A methionine in a loop of the target, a bacterial glyoxalase, was the most distinctive residue of this site. It lay just before a pair of glycines, next to strands bearing a leucine and a histidine. The binder was a nanobody, numbered here sequentially along its chain. All structures and binding effects were computed rather than measured, and may be mistaken.

Target: MAKAKSAVPAGLHTVTPQLTLENAAQSIEWYKKALGAEEISRATGPDGKILHADLKIGNSHIYVNDAMMGGKGPKSLGGSPASFWIYVEDSDSVFNRAVAAGGRVADGPMGKMQDQFWGDRAGSLKDPEGYTWTIATRKEDLTPQEMKQRQDEWMKSSASRQPTHA

Starting nanobody: QVQLQESGGGLVQAGGSLRLSCAASGTNFIIIAAGWYRQAPGKERELVAGIPFGSGLSYADSVKGRFTISRDNAKNTVYLQMNSLKPEDTAVYYCAVVVSPGGSPPDLGLYWGQGTQVTVSS

The predicted pose of the binder on its target:
């Protein structure tokens, strides 16, 4: 056996999300079609259940597995306490592709793809399992002063607030 | 290669207790998920208790409060403590584990034990 070349494997970053899915095989196809995921590897158990799959999306990876041994995904839990922000070159293109592939535009003010006051062009959608993905492209780099001014104006003109990504 | 051996089953009177053990043998693996399943004659195998990926424990409604799943990582052993046993708990009990054989997630395997009979007399 050989020692590892690096403590952090090439191509990975310190944090890699691991998602439990109730139909991982189907969801992997959606991630490929919608988000441009590349399947790096897959380990399968009985009845075709996916024990682990490694998907590369842009410069990052996610791990996915089928619910088993009492595990539950967002469908069974009634939602997910975590969501994902991904930055892409053309958020309109990715967002439209994700909806066409069966993603559902998220409820609330962050769902619709639009220019956000903090400088992102962003919109949010649910994948087939119920995880939320915000698809964003950074359009403007704001100074702290500009950010505060825009936030103040947005607060005065609106009853709702959106998370900032600055 | 991982092999599982269940033990601790047998005949017990209603209201009694049993502790099932599932010892995993082999080299260079880590158990990352585990479960106990049972199958009564003519019925489908069902999950009784589980330690799924991540944290947390899961129990079938019929055994909540009576059964406890646990594990001892030093011994590579998964346990099922069964208290207040009922005749309806009579079944063959199977242990299952998902293991990572010394390397990260890409090389996972699912292994099943051969089963151990639990019979609860009224």
């Amino acid at each position: 056996m050989a020692k590892a070349k690096s403590a952090v494997p090439a191509g990975l970053h310190t944090v890699t999300p691991q998602l439990t899915l109730e139909n991982a095989a189907q969801s992997i196809e959606w991630y490929k079609k919608a988000l441009g995921a590349e399947e790096i590897s897959r380990a399968t158990g009985p009845d075709g259940k996916i024990l682990h799959a490694d998907l590369k999306i842009g410069n990052s990876h996610i791990y996915v597995n089928d619910a088993m041994m009492g595990g539950k995904g967002p469908k069974s839990l009634g939602g997910s306490p975590a969501s994902f922000w991904i930055y892409v070159e053309d958020s309109d293109s990715v967002f439209n592709r994700a909806v066409a592939a069966g993603g559902r535009v998220a409820d609330g003010p962050m769902g619709k793809m639009q220019d956000q006051f903090w400088g992102d062009r962003a919109g949010s959608l649910k994948d087939p399992e119920g995880y939320t993905w915000t698809i964003a492209t950074r359009k403007e780099d704001l100074t702290p002063q500009e950010m505060k001014q825009r936030q103040d104006e947005w607060m005065k003109s609106s009853a709702s607030r959106q998370p900032t990504h600055a | 290669q991982v092999q599982l051996q269940e033990s601790g089953g047998g005949l017990v009177q209603a209201g009694g207790s049993l502790r099932l053990s599932c010892a995993a043998s082999g080299t260079n693996f880590i158990i990352i998920a585990a479960g106990w399943y049972r199958q009564a004659p003519g019925k489908e195998r069902e999950l009784v208790a589980g330690i799924p990926f991540g944290s947390g424990l899961s129990y079938a409604d019929s055994v909540k409060g009576r059964f406890t799943i646990s594990r001892d990582n030093a011994k590579n052993t998964v346990y099922l403590q069964m208290n207040s046993l009922k005749p309806e708990d009579t079944a063959v009990y199977y242990c299952a584990v998902v293991v990572s054989p010394g390397g990260s997630p890409p090389d996972l395997g699912l292994y099943w034990g051969q089963g151990t009979q639990v019979t609860v007399s009224s």

At the start, the nanobody's framework L47 and CDR3 V98 rested against that methionine, target M69. CDR2 met target N65, M68, G70 and G71, while CDR3 also covered target P46, L51 and H52. Every change below was made in the nanobody.

## Variant 1: V98I

In predicted binding, V98I was neither a gain nor a loss relative to the starting design. Isoleucine lay against target M69 as valine had, and its extra carbon found no new partner. Valine stayed.

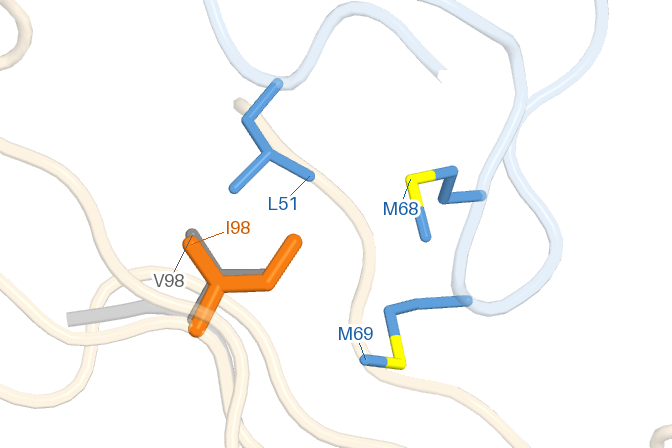
V98I beside target L51, M68 and M69, with the old side chain gray, the new one orange and target residues blue. In every panel, a dashed line is a polar contact in that particular model; only those that persist from model to model count as bonds in the text.

## Variant 2: P52M

P52M rendered the nanobody far less sticky in the model and was dropped. The CDR2 proline had sat against target G70 and G71; with methionine, no reliable pose emerged. A compact ring may suit the close approach that glycines allow.

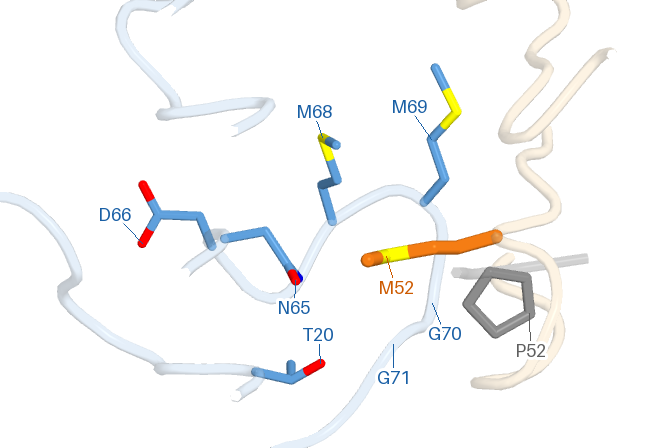
P52M with target T20, N65 and the M68–G71 loop.

## Variant 3: S55Q

With S55Q, the nanobody was predicted to bind more tightly. The CDR2 serine had made no lasting contact, whereas the longer glutamine reached target G71 and hydrogen-bonded to the backbone of K72. Nearby, binder P52 gained target M69 as V98 lost it, and F53 traded target N65 for Q18. This became the best design so far.

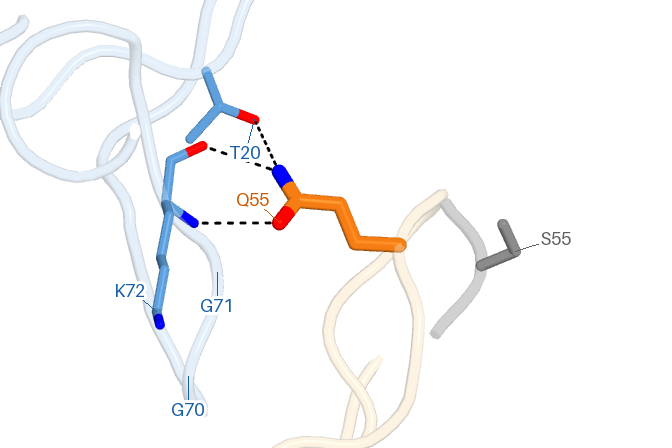
S55Q with target T20, G70, G71 and K72.

## Variant 4: Q55I/G109V

Q55I/G109V compromised the computed affinity and was not kept. Isoleucine, unable to hydrogen-bond through its side chain, only grazed target G71 and K72. In CDR3, valine at 109 brushed target L51 no more than glycine had. Binder V98 regained target M69. The lost bond was a plausible cause, though neither change was tried alone.

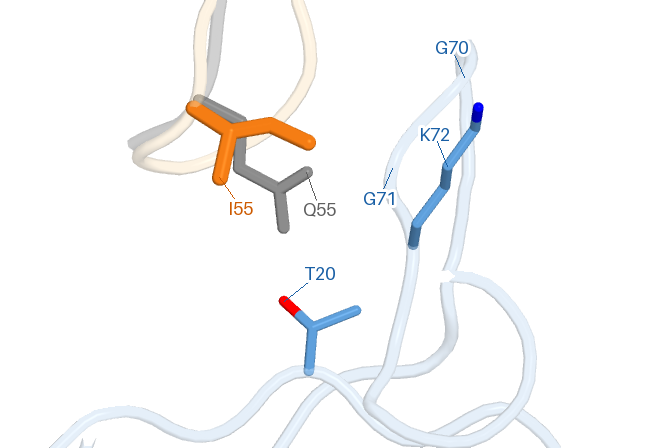
Q55I with target T20, G70, G71 and K72.

## Variant 5: P52L

P52L yielded a much looser predicted binder and was discarded. Proline's contacts with target M69, G70 and G71 gave way to an uncertain pose. As with methionine, hydrophobicity was not enough, suggesting that proline's size or its hold on the backbone mattered.

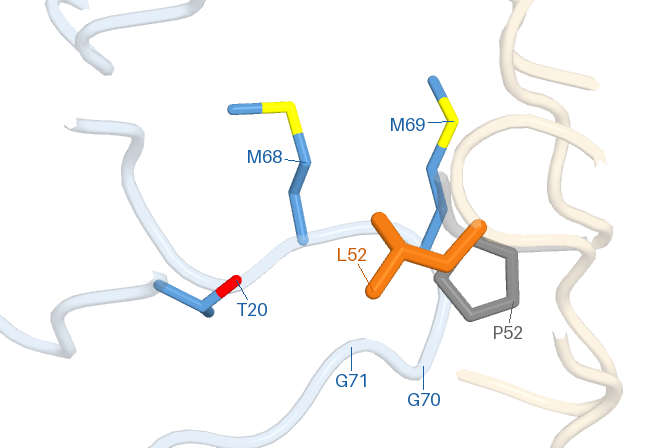
P52L with target T20 and M68–G71.

## Variant 6: V98W/L110M

As a result of V98W/L110M, modelled affinity fell sharply. Binder V98 had skimmed target M69, and CDR3 L110 had covered G45, P46, L51 and M68. The nanobody now sat elsewhere, with tryptophan on target W154, M155 and S158, and methionine against R161, its backbone hydrogen-bonded to T164. Tryptophan may have been too bulky for the original site. Both changes were dropped.

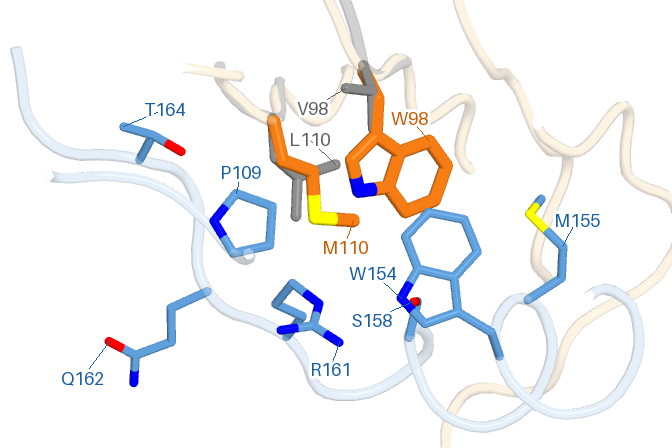
V98W/L110M near target W154, M155, S158, R161 and T164, with the old binder laid onto the new pose.

## Variant 7: V98A/L108G

V98A/L108G was a predicted step backward from the best design so far and was set aside. Alanine, like valine, hardly reached target M69, but glycine gave up the CDR3 leucine's contacts with target L51 and H52. Binder P106 picked up H52, while P52 lost M69. Removing the leucine's nonpolar cover was the likelier cost.

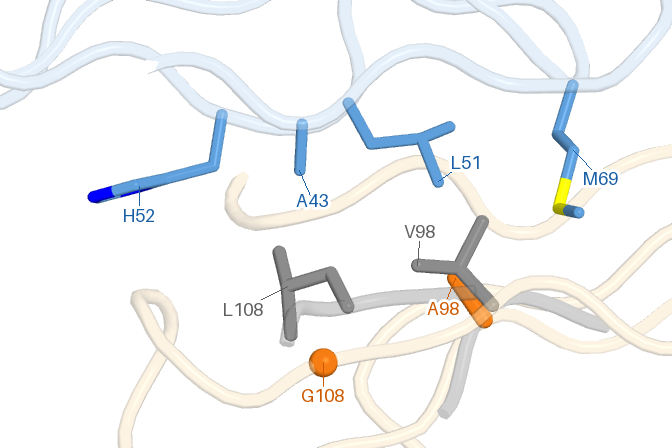
V98A/L108G with target A43, L51, H52 and M69.

## Variant 8: L110I

L110I left the nanobody no more or less sticky in the model. Isoleucine kept target P46 and L51 and exchanged G45 and M68 for M69, apparently an even trade across a nonpolar patch. Leucine was retained.

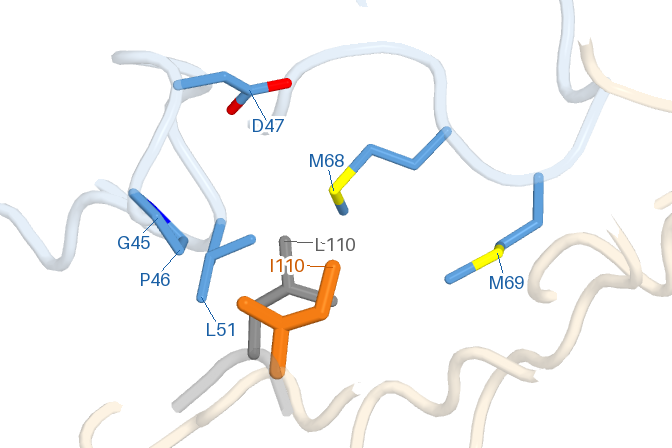
L110I with target G45, P46, L51, M68 and M69.

## Variant 9: F53I/P105L

With F53I/P105L, the nanobody was expected to bind more tightly. In CDR2, isoleucine met target N65 where phenylalanine had met Q18. In CDR3, leucine kept proline's contact with target H52 and extended to Y63, offering nonpolar surface to both rings. Target M69 also passed from binder P52 back to V98. The pair was carried forward, its separate contributions unknown.

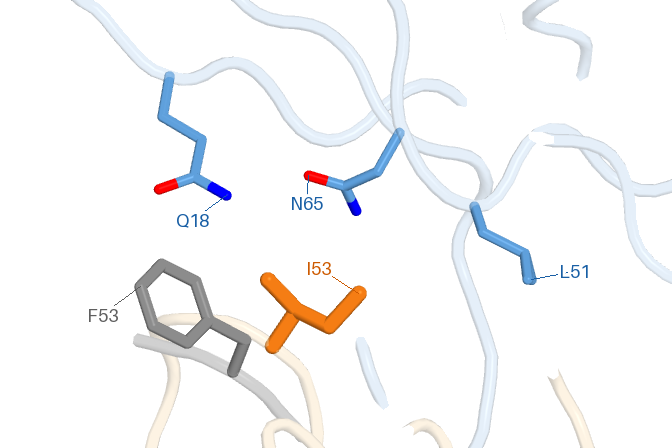
F53I with target Q18, L51 and N65.

## Variant 10: P52Y/L105D

P52Y/L105D severely compromised the predicted affinity and was dropped. With no dependable pose, neither proline's contacts with target G70 and G71 nor leucine's with H52 and Y63 could be followed. Tyrosine was another large replacement for the proline, and aspartate put a charge where leucine had packed; either could have been responsible.

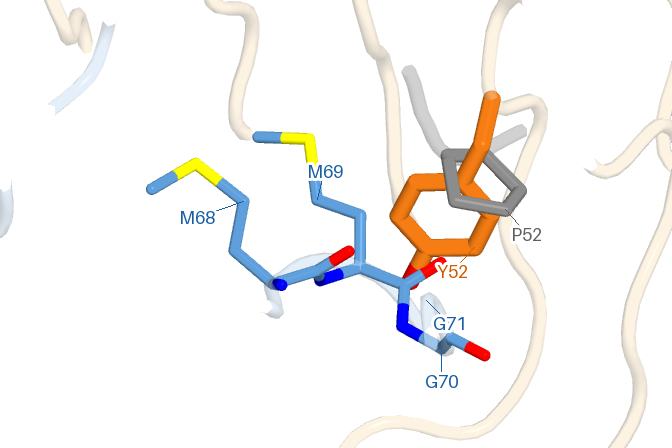
P52Y near target M68–G71, with the variant laid onto the earlier design's pose.

## Variant 11: I53F/Q55S

I53F/Q55S yielded a looser binder in the calculations. Phenylalanine left target N65 for Q18. Serine lost everything glutamine had held: target G71, the bond to the K72 backbone and a hydrogen bond to T20 seen in the best design so far. This fitted the value of glutamine's reach, without isolating position 53. I53 and Q55 stayed.

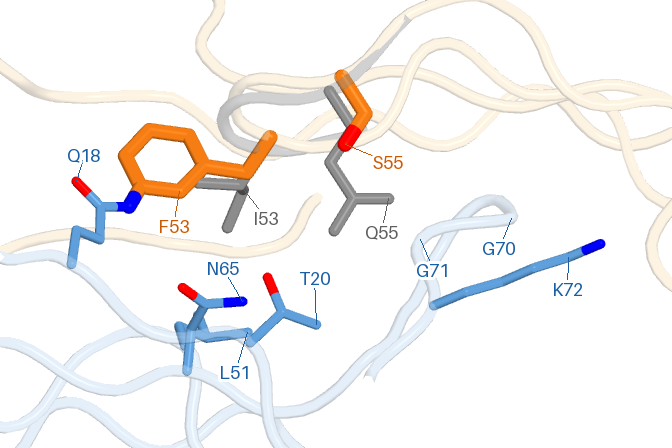
I53F/Q55S with target Q18, T20, N65, G71 and K72.

## Variant 12: V98I/L110F

As a result of V98I/L110F, predicted affinity increased. Isoleucine touched target L51 and M69, as valine by then did. Phenylalanine kept leucine's P46 and L51 and added M68 and M69; aromatic rings often pair well with methionine. V98I alone had been neutral in the starting design, which pointed to F110 without proving it. Both were carried forward.

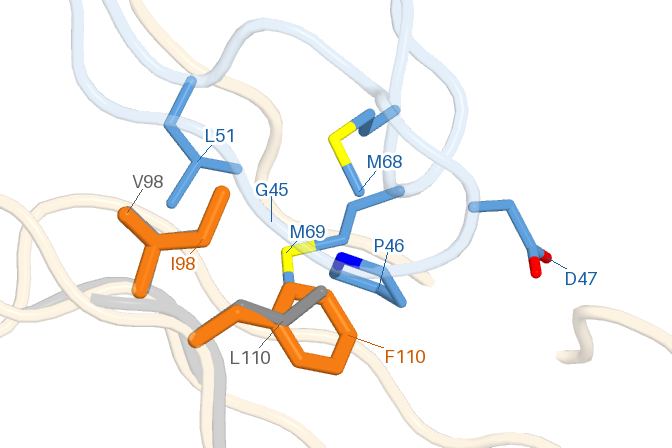
V98I/L110F with target P46, L51, M68 and M69.

## Variant 13: G35Y/L105S

In computed binding, G35Y/L105S was a large step backward and was discarded. CDR1 G35 had just brushed target M69, and L105 had lain on target H52 and Y63, but the variant could not be placed reliably. Tyrosine may have crowded the methionine, and serine offered little to the aromatic rings.

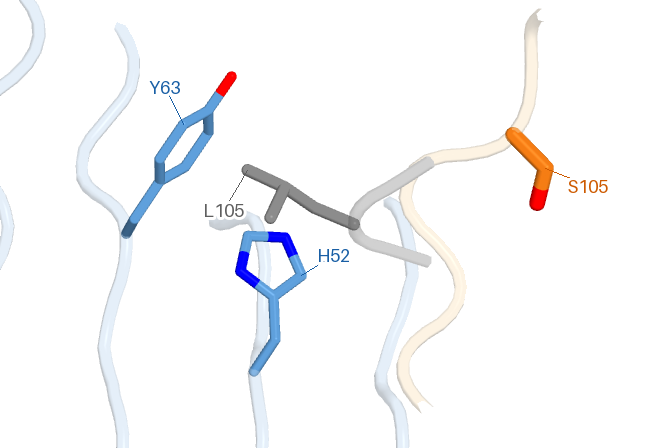
L105S near target H52 and Y63, with the variant laid onto the earlier design's pose.

## Variant 14: G35T/P106W

G35T/P106W made the nanobody far less sticky in the model and was not kept. Threonine met target M69 more fully than glycine had, and binder S58 gained a hydrogen bond to the target G70 backbone. However, tryptophan lost the CDR3 proline's contact with target S41 and found no replacement. Altered loop shape or crowding at 35 might explain the size of the loss.

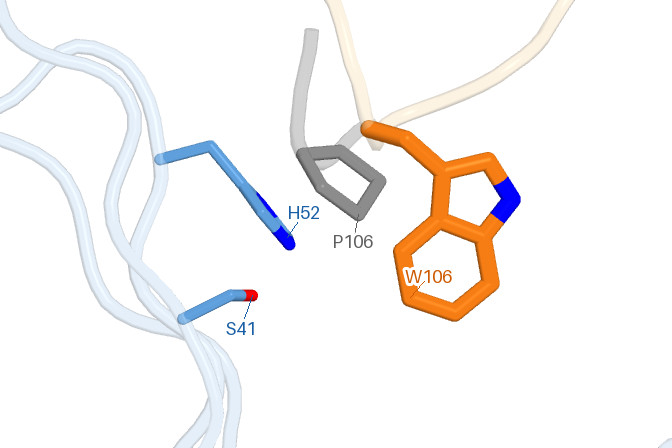
P106W with target S41 and H52.

## Variant 15: I98L/L105Y

With I98L/L105Y, the nanobody was predicted to bind less tightly. Leucine at 98 kept target L51 but lost M69, and tyrosine at 105 kept H52 but lost Y63. Although binder Q55 added contact with target K72, both new side chains seemed to fit less well. Neither was kept.

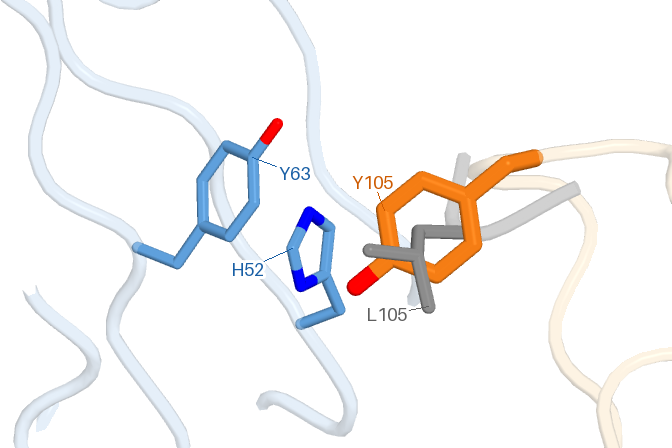
L105Y with target H52 and Y63.

## Variant 16: A33T/G35N

A33T/G35N greatly compromised the modelled affinity and was dropped. Both CDR1 positions went from grazing target M69 to resting on it, as did binder P52, and S58 bonded to the target G70 backbone. Meanwhile binder I53 lost target N65, and P106 lost S41. These contacts did not readily explain so large a fall, though added bulk around M69 may have shifted the nanobody.

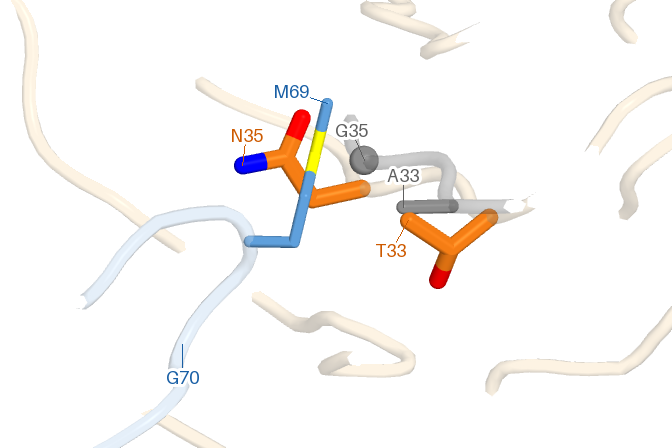
A33T/G35N with target M69 and G70.

## What the predictions favor

The best design overall was variant 12, carrying F53I/S55Q/V98I/P105L/L110F. It was predicted to bind far better than the start, with a confidently modelled interface.

Final nanobody: QVQLQESGGGLVQAGGSLRLSCAASGTNFIIIAAGWYRQAPGKERELVAGIPIGQGLSYADSVKGRFTISRDNAKNTVYLQMNSLKPEDTAVYYCAVIVSPGGSLPDLGFYWGQGTQVTVSS

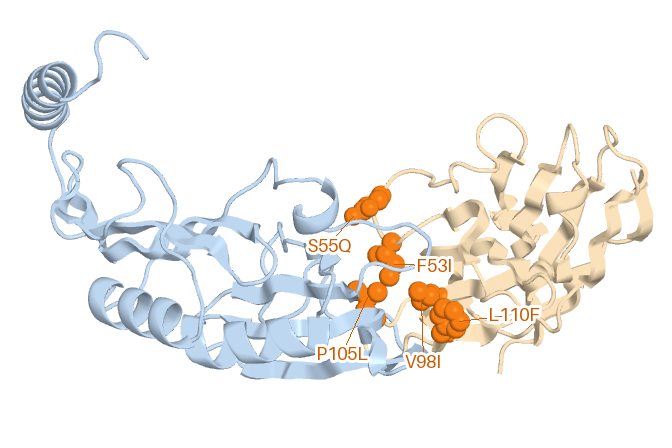
The final complex, with the target pale blue, the binder pale orange and side chains that differ from the start as orange spheres.

The predictions favored nonpolar cover for target M69 and L51, supplied by binder L47, I98, L108 and an aromatic F110 that also spanned target P46 and M68. Leucines at 105 and 108 suited target H52, with L105 reaching Y63. Along the target's glycine loop, they favored proline at 52 and a long polar side chain at 55, where glutamine bonded to target T20 and the K72 backbone. Binder I53, S58 and P106 completed the interface at target N65, G70 and S41.

The clearest thing to avoid was a larger residue in place of binder P52. Evidence from paired changes also argued against enlarging G35, placing tryptophan at 98 or 106, stripping the side chain from 108, or making 105 polar or charged.